# Editing a minibinder against tyrosine recombinase XerC

The target is tyrosine recombinase XerC from Varibaculum.

Target sequence: MEKGGGLRMRAAKRGQVLEDYRHYLKYAKAFSEASIKAYLADLRGWLDHCHIKEEESILPACSLPAARNWLAQLRAEGQSNTTIARKIAALRAFSKWAKQNQVVETDFAKQLRTPKTAKNLPHLLSIDQAKQLLAWCESQADNDAVMARDWAIFELIYATGARVGEICALLPEDIDFEARTVRLWGKGSKERIVPFSPQAAKALRFYLQAARGELQKSASSDALFLGAQGGAVSERIVRGRLHRACALAGVPDLGPHGLRHSMASHMLEGGADLRVIQEMLGHSALSTTQRYTHVDAHRIIGAYQQAFPRA

Starting minibinder: MKPSEVFYKLSERKAKENGLESPSSSYDPDSEEDREFYDAHMEDVFDEWIENYDELKKEFESE

Backbone model:
């Protein structure tokens, strides 16, 4: 206890403790980098509030009074009960880990209470809700180039299950209009060729013919989907645009994951083989193949045409 | 059990691992920070769900 104080103080330094927690989240809990980033951001906010510098011990912040002071400040800043509940959960998870790893003597956040929230959001759209969202996006596409872009993006995500990062990385040459396929680059630079719907083709053609040139301005980005400044559109922008489109179209609020989930669920319900869906989504759990054969492409296209609602 | 029900049950389990009650009740659509957190969580859930769908469906149906 006291004899280990010097080592515990060095292990309790903000920079080292957060790095150790990051490793725990990544390797013990198998969280994605995005989830780890979000959790660490909450903890950094707490430690910043307590004025703990990178080289300093976190121990002065590791108390119930200090945690409550942070949360009271968040409330004073106008953060919602839902946001505060998330931050409490992040701190409670860290406090439990810190106790288990002897960084702290007590689970100091164990007694924090989460404010009650009543809102439950759906995790996907029904086939009719997906149609409603995309029809609304289409109805807006003539209004300006950004609307035309959004329509093409959301049609393509629903049609292919592509991750938003994959969408933002697309180049025009990745689209094969004759075959109605798109080339996607997934984790580990693995290539896959995925079919898309006639509706996605329509939206893509409209975007390319009527809108992309307007967004390009004087910028020289090679990206398929451009931001308002002419560079490649960012994931953050796409996410925000989709949440807004859901609200305006009168469908459940969800992010790009919800369109991906809707696509996969609709394919499964339409009778598609799970292995086909996994290949389309860039998940090859059983094999690490780096290329498709023409036989695999025909099987995937056939299953897609049979199972996808808009095929 | 529908694919979406399997997804929902997995989402609830992963939320409990993070000390959350439910991702849908931990989400403020007016908060960019919450949208980023929610989307990150759901991407993790999605990846696990699609990779392990048959096993998860069988597991949850036996409850």
């Amino acid at each position: 206890m006291e004899k280990g104080g010097g080592l515990r103080m060095r292990a309790a330094k903000r920079g080292q403790v957060l790095e150790d927690y990051r490793h725990y989240l990544k390797y013990a809990k198998a969280f994605s980098e995005a989830s780890i980033k979000a959790y660490l951001a909450d903890l950094r906010g707490w430690l910043d509030h307590c004025h703990i510098k990178e080289e300093e011990s976190i121990l002065p912040a590791c108390s119930l009074p200090a945690a409550r002071n942070w949360l009271a400040q968040l409330r004073a800043e106008g953060q919602s009960n839902t946001t505060i509940a998330r931050k409490i959960a992040a701190l409670r998870a860290f406090s439990k880990w810190a106790k288990q790893n002897q960084v702290v003597e007590t689970d100091f956040a164990k007694q924090l209470r989460t404010p009650k929230t009543a809102k439950n959001l759906p995790h996907l759209l029904s086939i009719d809700q997906a149609k409603q969202l995309l029809a609304w996006c289409e109805s807006q596409a003539d209004n300006d180039a950004v609307m035309a872009r959004d329509w093409a993006i959301f049609e393509l995500i629903y049609a292919t299950g592509a991750r938003v990062g994959e969408i933002c990385a697309l180049l025009p040459e990745d689209i094969d209009f004759e075959a109605r396929t798109v080339r996607l680059w997934g984790k580990g630079s693995k290539e896959r060729i995925v079919p898309f719907s006639p509706q996605a083709a329509k939206a893509l053609r409209f975007y390319l013919q009527a809108a992309r040139g307007e967004l390009q301005k004087s910028a020289s980005s090679d990206a398929l989907f451009l931001g308002a400044q002419g560079g490649a559109v960012s994931e953050r922008i796409v996410r925000g645009r989709l949440h807004r489109a859901c609200a305006l179209a009168g469908v459940p609020d969800l992010g790009p994951h919800g369109l991906r989930h809707s696509m996969a669920s609709h394919m499964l319900e339409g009778g598609a083989d799970l292995r086909v869906i996994q290949e389309m989504l860039g998940h090859s759990a059983l094999s690490t193949t780096q290329r498709y054969t023409h036989v695999d492409a025909h099987r995937i296209i056939g299953a897609y045409q049979q199972a996808f609602p808009r095929a | 059990m529908k694919p979406s029900e399997v997804f929902y049950k997995l989402s609830e389990r992963k939320a409990k691992e993070n000390g959350l009650e439910s991702p849908s009740s931990s989400y403020d659509p007016d908060s960019e920070e919450d949208r980023e957190f929610y989307d990150a969580h759901m991407e993790d859930v999605f990846d696990e769900w699609i990779e392990n769908y048959d096993e998860l469906k069988k597991e949850f149906e036996s409850e």

Every structure and binding change described here is a computational prediction, not an experimental observation.

## Phe37Tyr and Tyr53Arg

What happens when the binder's second helix takes Phe37Tyr and Tyr53Arg?

Prediction: The modelled interface deteriorates sharply from the start. Tyr37 keeps the target's Arg86 but loses its Ala38 and Tyr39. Arg53 only grazes target Leu268 and Leu274, where tyrosine rested, suggesting that charge suits this greasy patch poorly.

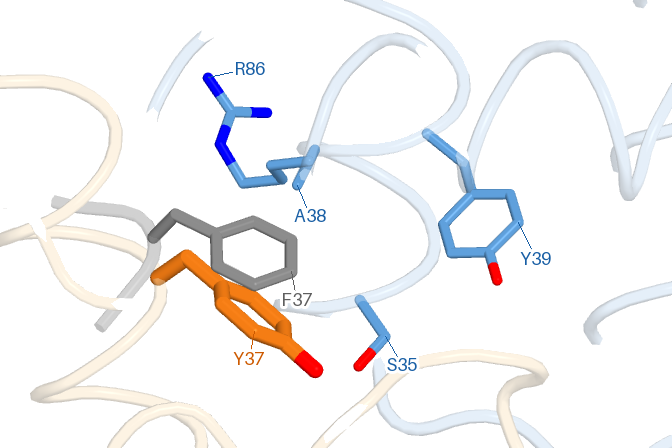
Phe37Tyr beside target Ser35, Ala38, Tyr39 and Arg86, with the old side chain gray, the new orange and target residues blue. Here and below, any dashes link polar atoms that lie close in one sampled model; only those that persist from model to model count as bonds in the text.

## Tyr27Lys and Phe37Leu

How does the binder fare with Tyr27Lys in its loop, plus Phe37Leu?

Prediction: It scores below the starting design. Lys27 loses tyrosine's hydrogen bonds to target His243 and Asp253, Leu37 finds no lasting partner, and the binder shifts. Either ring may help seat it.

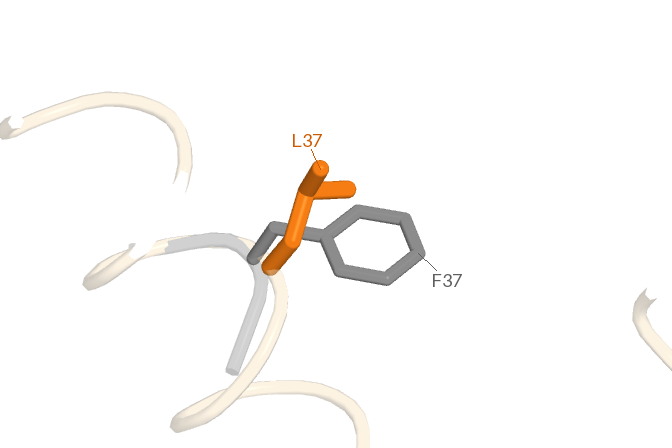
Phe37Leu, with the old binder overlaid on the new pose and no target residue near enough to draw.

## Asn18Met and Gly19Ile

What do Asn18Met and Gly19Ile do where the first helix ends?

Prediction: They are expected to diminish binding. Met18 gives up asparagine's contacts with target Phe31 and Tyr39, including a backbone hydrogen bond. The binder moves, and Ile19 merely brushes target Asn120. Losing glycine's flexibility may strain the turn.

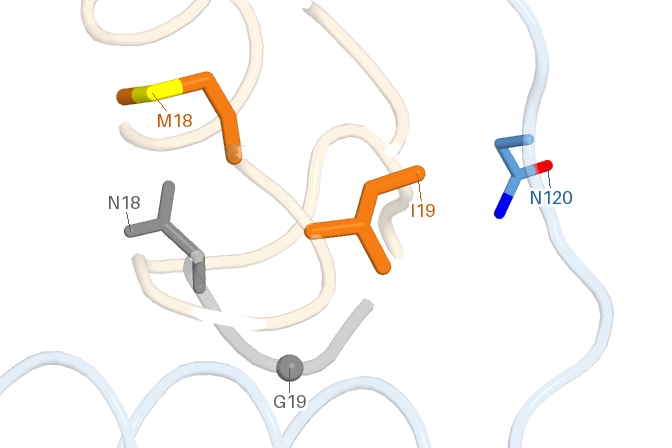
Asn18Met and Gly19Ile near target Asn120, with the old binder overlaid on the new pose.

## Phe7Ala and Ile50Ala

What if Phe7Ala and Ile50Ala trim a side chain on each helix?

Prediction: Modelled affinity falls. Ala7 loses the ring's snug fit against target His123 and His261. Ala50 retains the backbone hydrogen bond to target Gln278 but no longer reaches Leu281. Both probably bury less surface.

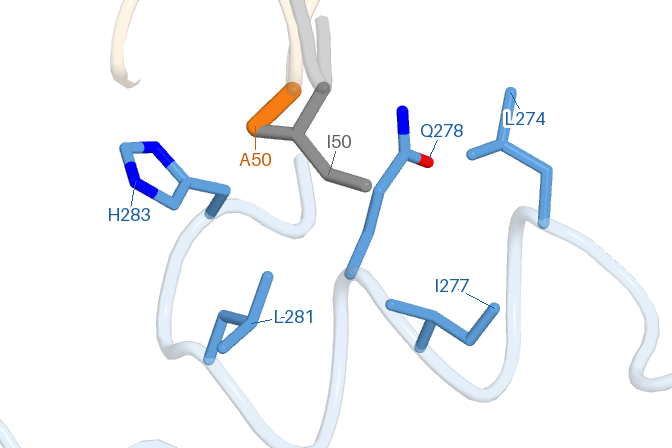
Ile50Ala among target Leu274, Ile277, Gln278, Leu281 and His283.

## Met42Tyr and Trp49Phe

How does the second helix respond to Met42Tyr and Trp49Phe?

Prediction: The modelled interface deteriorates. Tyr42 holds on to target His257 but releases His123. Phe49 still meets target His261, yet its smaller ring seems unable to span to Ala264 and Leu268 as tryptophan does.

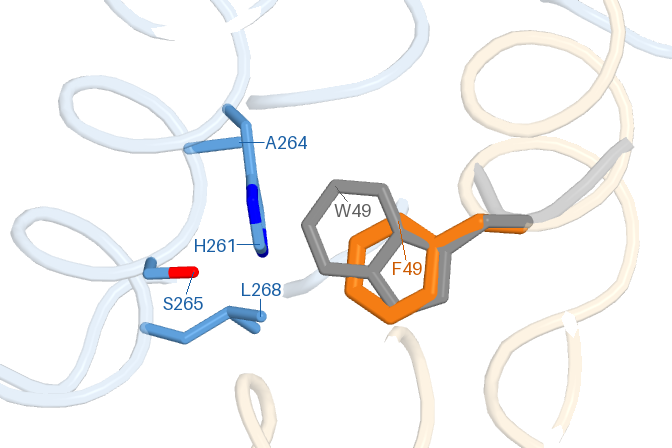
Trp49Phe with target His261, Ala264, Ser265 and Leu268.

## Ala40Val and Tyr53Glu

What comes of pairing Ala40Val with Tyr53Glu?

Prediction: Computed affinity falls steeply. Val40 loses alanine's contact with target Ala34, perhaps because a branched side chain fits less easily. Glu53 leaves target Leu268 and scarcely meets Leu274, again suggesting that these leucines disfavor charge.

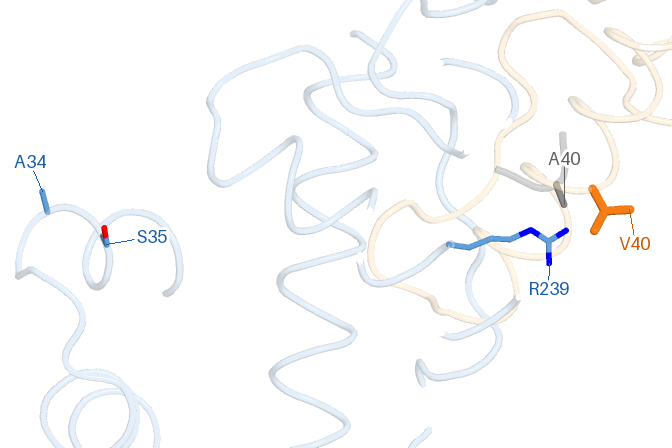
Ala40Val near target Ala34, Ser35 and Arg239.

## Phe7Thr and Ser24Val

Where do Phe7Thr and the loop edit Ser24Val leave the design?

Prediction: It scores about level with the start, which remains the best design so far. Thr7 trades target His123 for Leu124 and hydrogen-bonds to His261. Val24 keeps target Asn120 and adds Leu121. These gains may offset the missing ring.

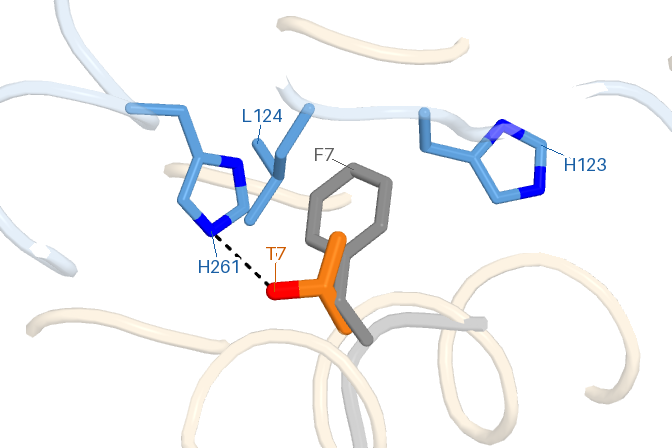
Phe7Thr beside target His123, Leu124 and His261.

## Glu32Lys and Tyr53Arg

What if Glu32Lys and Tyr53Arg make the second helix more positive?

Prediction: The mutant scores far below the start. It cannot be placed reliably, so its contacts are unknown. Plausibly, lysine repels target Arg236, Glu32's salt-bridge partner, while arginine mismatches the leucine patch.

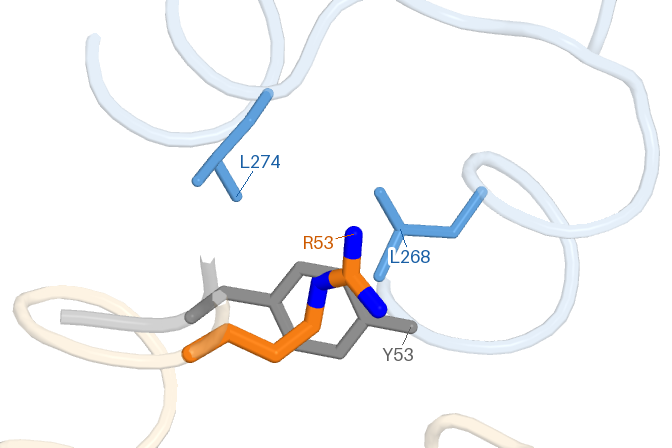
Tyr53Arg with target Leu268 and Leu274.

## Tyr27Asp and Ala40Val

How do Tyr27Asp and Ala40Val work together?

Prediction: The pair is expected to diminish binding. Asp27 abandons the hydrogen bonds to target His243 and Asp253 and only skims Arg92 and Lys116. Val40 again loses target Ala34. The binder repositions, shedding other loop contacts.

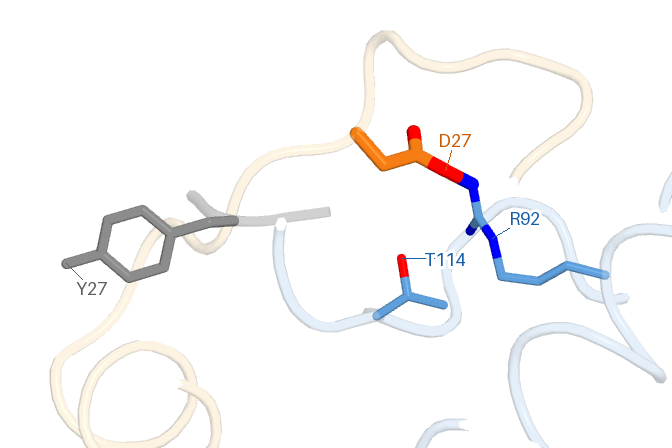
Tyr27Asp near target Arg92 and Thr114, with the old binder overlaid on the new pose.

## Glu32Arg and Phe46Trp

What follows from Glu32Arg and Phe46Trp?

Prediction: Modelled affinity falls. Arg32 forfeits the salt bridge to target Arg236, while Trp46 keeps phenylalanine's target neighbors, Arg260, His261, Ala264 and Leu281. Charge reversal could explain the drop, but the larger ring may contribute too.

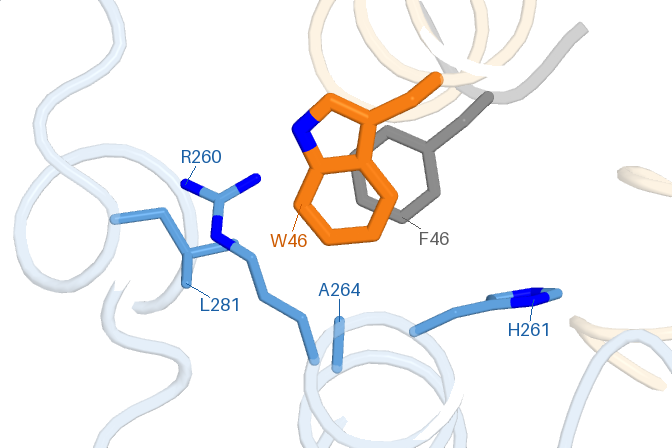
Phe46Trp among target Arg260, His261, Ala264 and Leu281.

## Phe7Ser and Trp49Asn

What happens when Phe7Ser and Trp49Asn swap rings for small polar groups?

Prediction: The modelled interface deteriorates badly. Ser7 hydrogen-bonds to target His261 but lacks the ring's packing. Asn49 hardly reaches that histidine and loses target Ala264 and Leu268. The new bond apparently cannot repay so much lost burial.

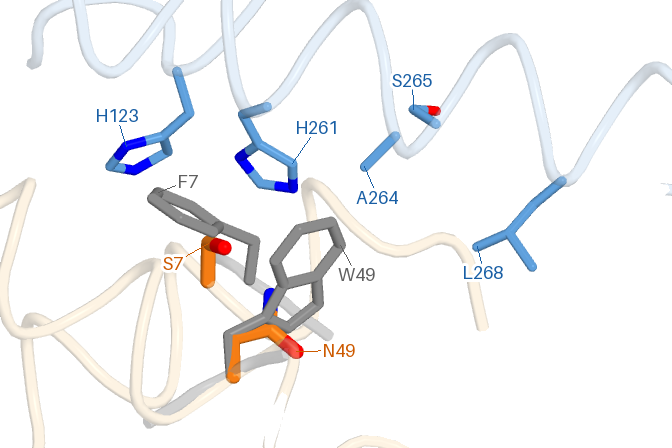
Trp49Asn and Phe7Ser with target His123, His261, Ala264, Ser265 and Leu268.

## Asp39Tyr and Tyr53Phe

How does the second helix fare with Asp39Tyr and Tyr53Phe?

Prediction: Modelled affinity rises, and both edits carry forward in the best design so far. Binder Asp39 paired with target Arg239 and His257. Its tyrosine replacement hydrogen-bonds to target Asp253 and the Leu254 backbone, and lies along Leu254, Gly255 and Pro256. Phe53 keeps target Leu268 and Leu274, so the hydroxyl there looks dispensable. The broader fit at position 39 may help, but neither edit is tested alone.

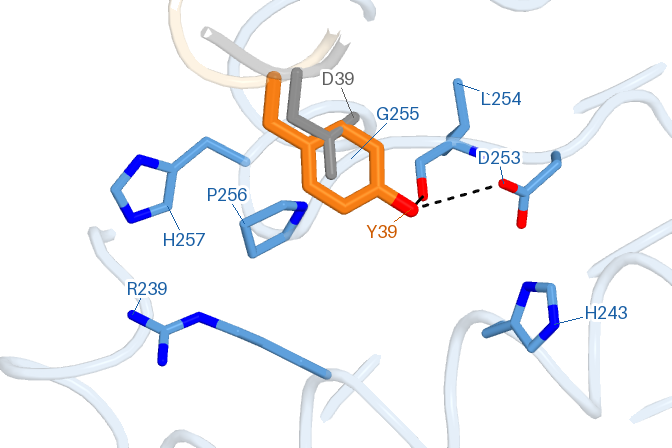
Asp39Tyr with target Arg239, His243 and Asp253 through His257.

## Phe7Glu and Glu17Phe

What do Phe7Glu and Glu17Phe do in this design's first helix?

Prediction: The mutant scores far below the best design so far. With no trustworthy placement, its contacts cannot explain why. Glu7 puts charge where a ring met target His123 and Leu124, which may be costly; Glu17 had a backbone hydrogen bond to target Lys29.

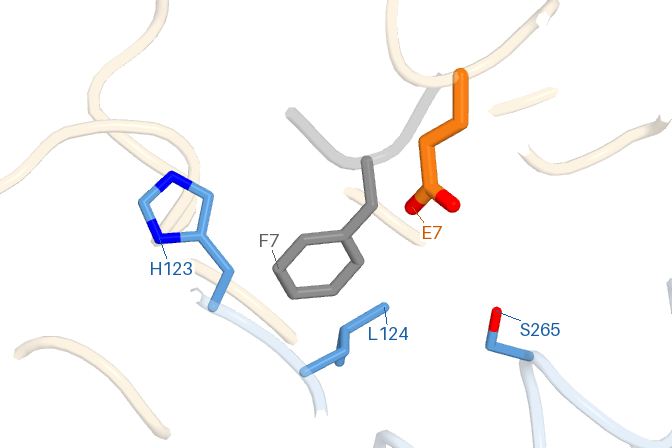
Phe7Glu overlaid on the earlier design's pose, beside target His123, Leu124 and Ser265.

## Pro3Glu and Asn18Phe

What about Pro3Glu and Asn18Phe, at opposite ends of the first helix?

Prediction: Computed affinity falls. Glu3 keeps target Leu268 but loses Glu269, possibly through charge repulsion. Phe18 retains the target's Phe31 and adds its Tyr39, while the binder's loop loses contacts with target Thr82 and Thr117.

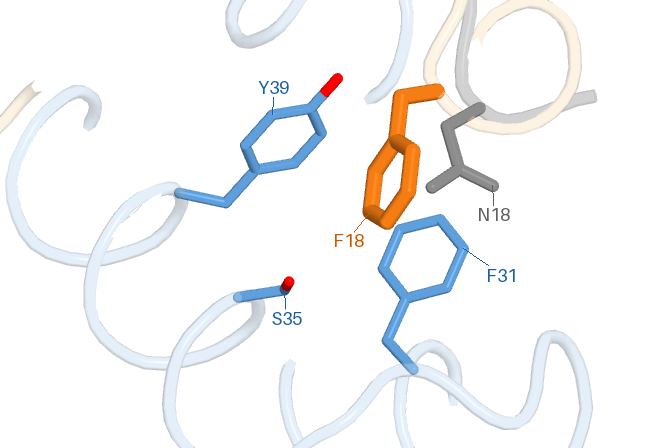
Asn18Phe beside target Phe31, Ser35 and Tyr39.

## Glu17Gln and Ser24Gly

How do Glu17Gln and Ser24Gly affect the design?

Prediction: Together they are expected to boost binding, and both join the best design so far. Their own contacts do not explain it: Gln17 loses the backbone hydrogen bond to target Lys29, and Gly24 gives up serine's packing against target Asn120 and Leu121. Elsewhere, binder Asp28 gains a salt bridge to target Lys119, and binder Pro29 and Tyr38 settle against target Leu121. Glycine may let the loop rearrange.

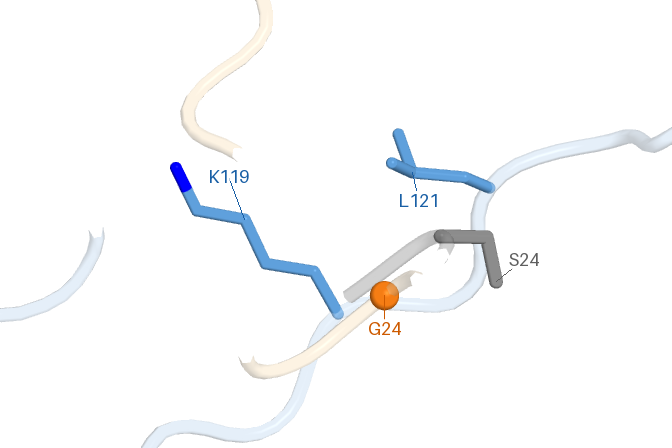
Ser24Gly near target Lys119 and Leu121, with the old binder overlaid on the new pose.

## Ser4Tyr and Tyr39His

What changes when the updated binder takes Ser4Tyr and Tyr39His?

Prediction: The modelled interface deteriorates. Tyr4, like serine, only brushes target Leu124 and Ser265. His39 loses the hydrogen bond to target Asp253 and the fit along Leu254 through Pro256, perhaps because histidine is too short.

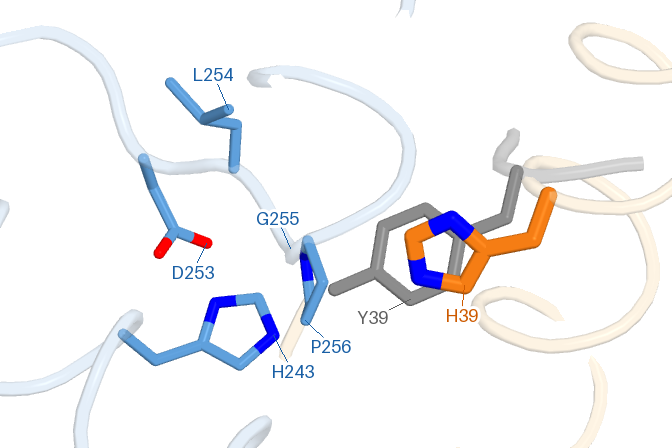
Tyr39His with target His243 and Asp253 through Pro256.

## Pro3His and Pro29Trp

What results from replacing prolines through Pro3His and Pro29Trp?

Prediction: The mutant comes out far behind in the calculation. Yet His3 adds hydrogen bonds to target Ser265 and Glu269, and Trp29 reaches target Asp253 while keeping Leu121. Meanwhile, binder Ser11 loses target His123, and binder Asp28 loses its salt bridge to target Lys119. The prolines may set a backbone shape that matters more than the added contacts.

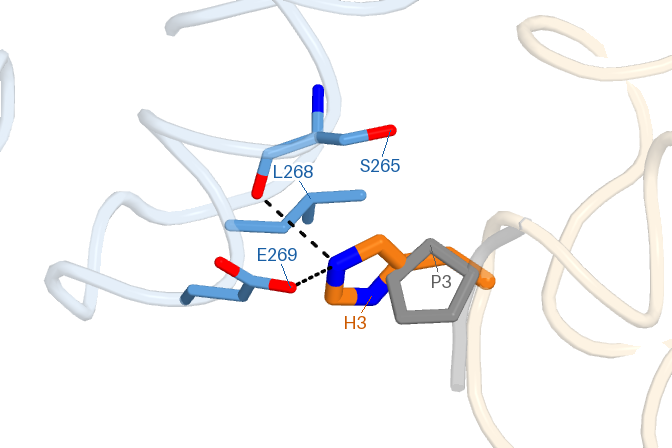
Pro3His beside target Ser265, Leu268 and Glu269.

## Asp39Tyr, Tyr53Phe, Glu17Gln and Ser24Gly together

The best design overall carries these four edits. Its interface is confidently modelled, and it comes out far ahead of the start in the prediction.

Final sequence: MKPSEVFYKLSERKAKQNGLESPGSSYDPDSEEDREFYYAHMEDVFDEWIENFDELKKEFESE

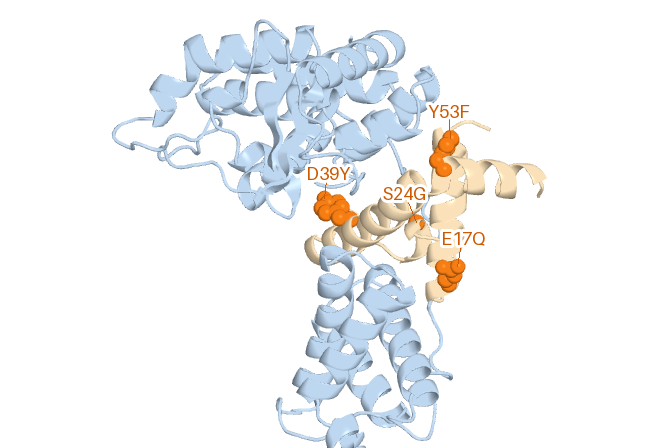
The final complex, with the target pale blue, the binder pale orange and side chains that differ from the start as orange spheres.

## What XerC wants from a binder

Because the edits come in pairs, individual preferences are inferences. The predictions favor a hydrophobic face on the second helix: binder Phe46, Trp49, Ile50 and Phe53 cover target Ala264, Leu268, Leu274 and Leu281. They also favor binder Tyr39, whose ring and hydroxyl suit the target loop from Asp253 to Pro256.

Acidic binder residues supply the salt bridges, Asp28 to target Lys119, and Glu33 and Asp34 to the target's Arg86 and Lys87 patch. The predictions support Gln17 with Gly24, and keeping binder Pro3, Asn18, Tyr27, Pro29, Phe37 and Ala40. Position 7 suits phenylalanine, though threonine is tolerated alongside Val24.

The clearest thing to avoid is charge at binder position 53, which always accompanies a large predicted loss. Mutants that shrink Trp49 or Ile50, or make Glu32 positive, also come out behind in the prediction.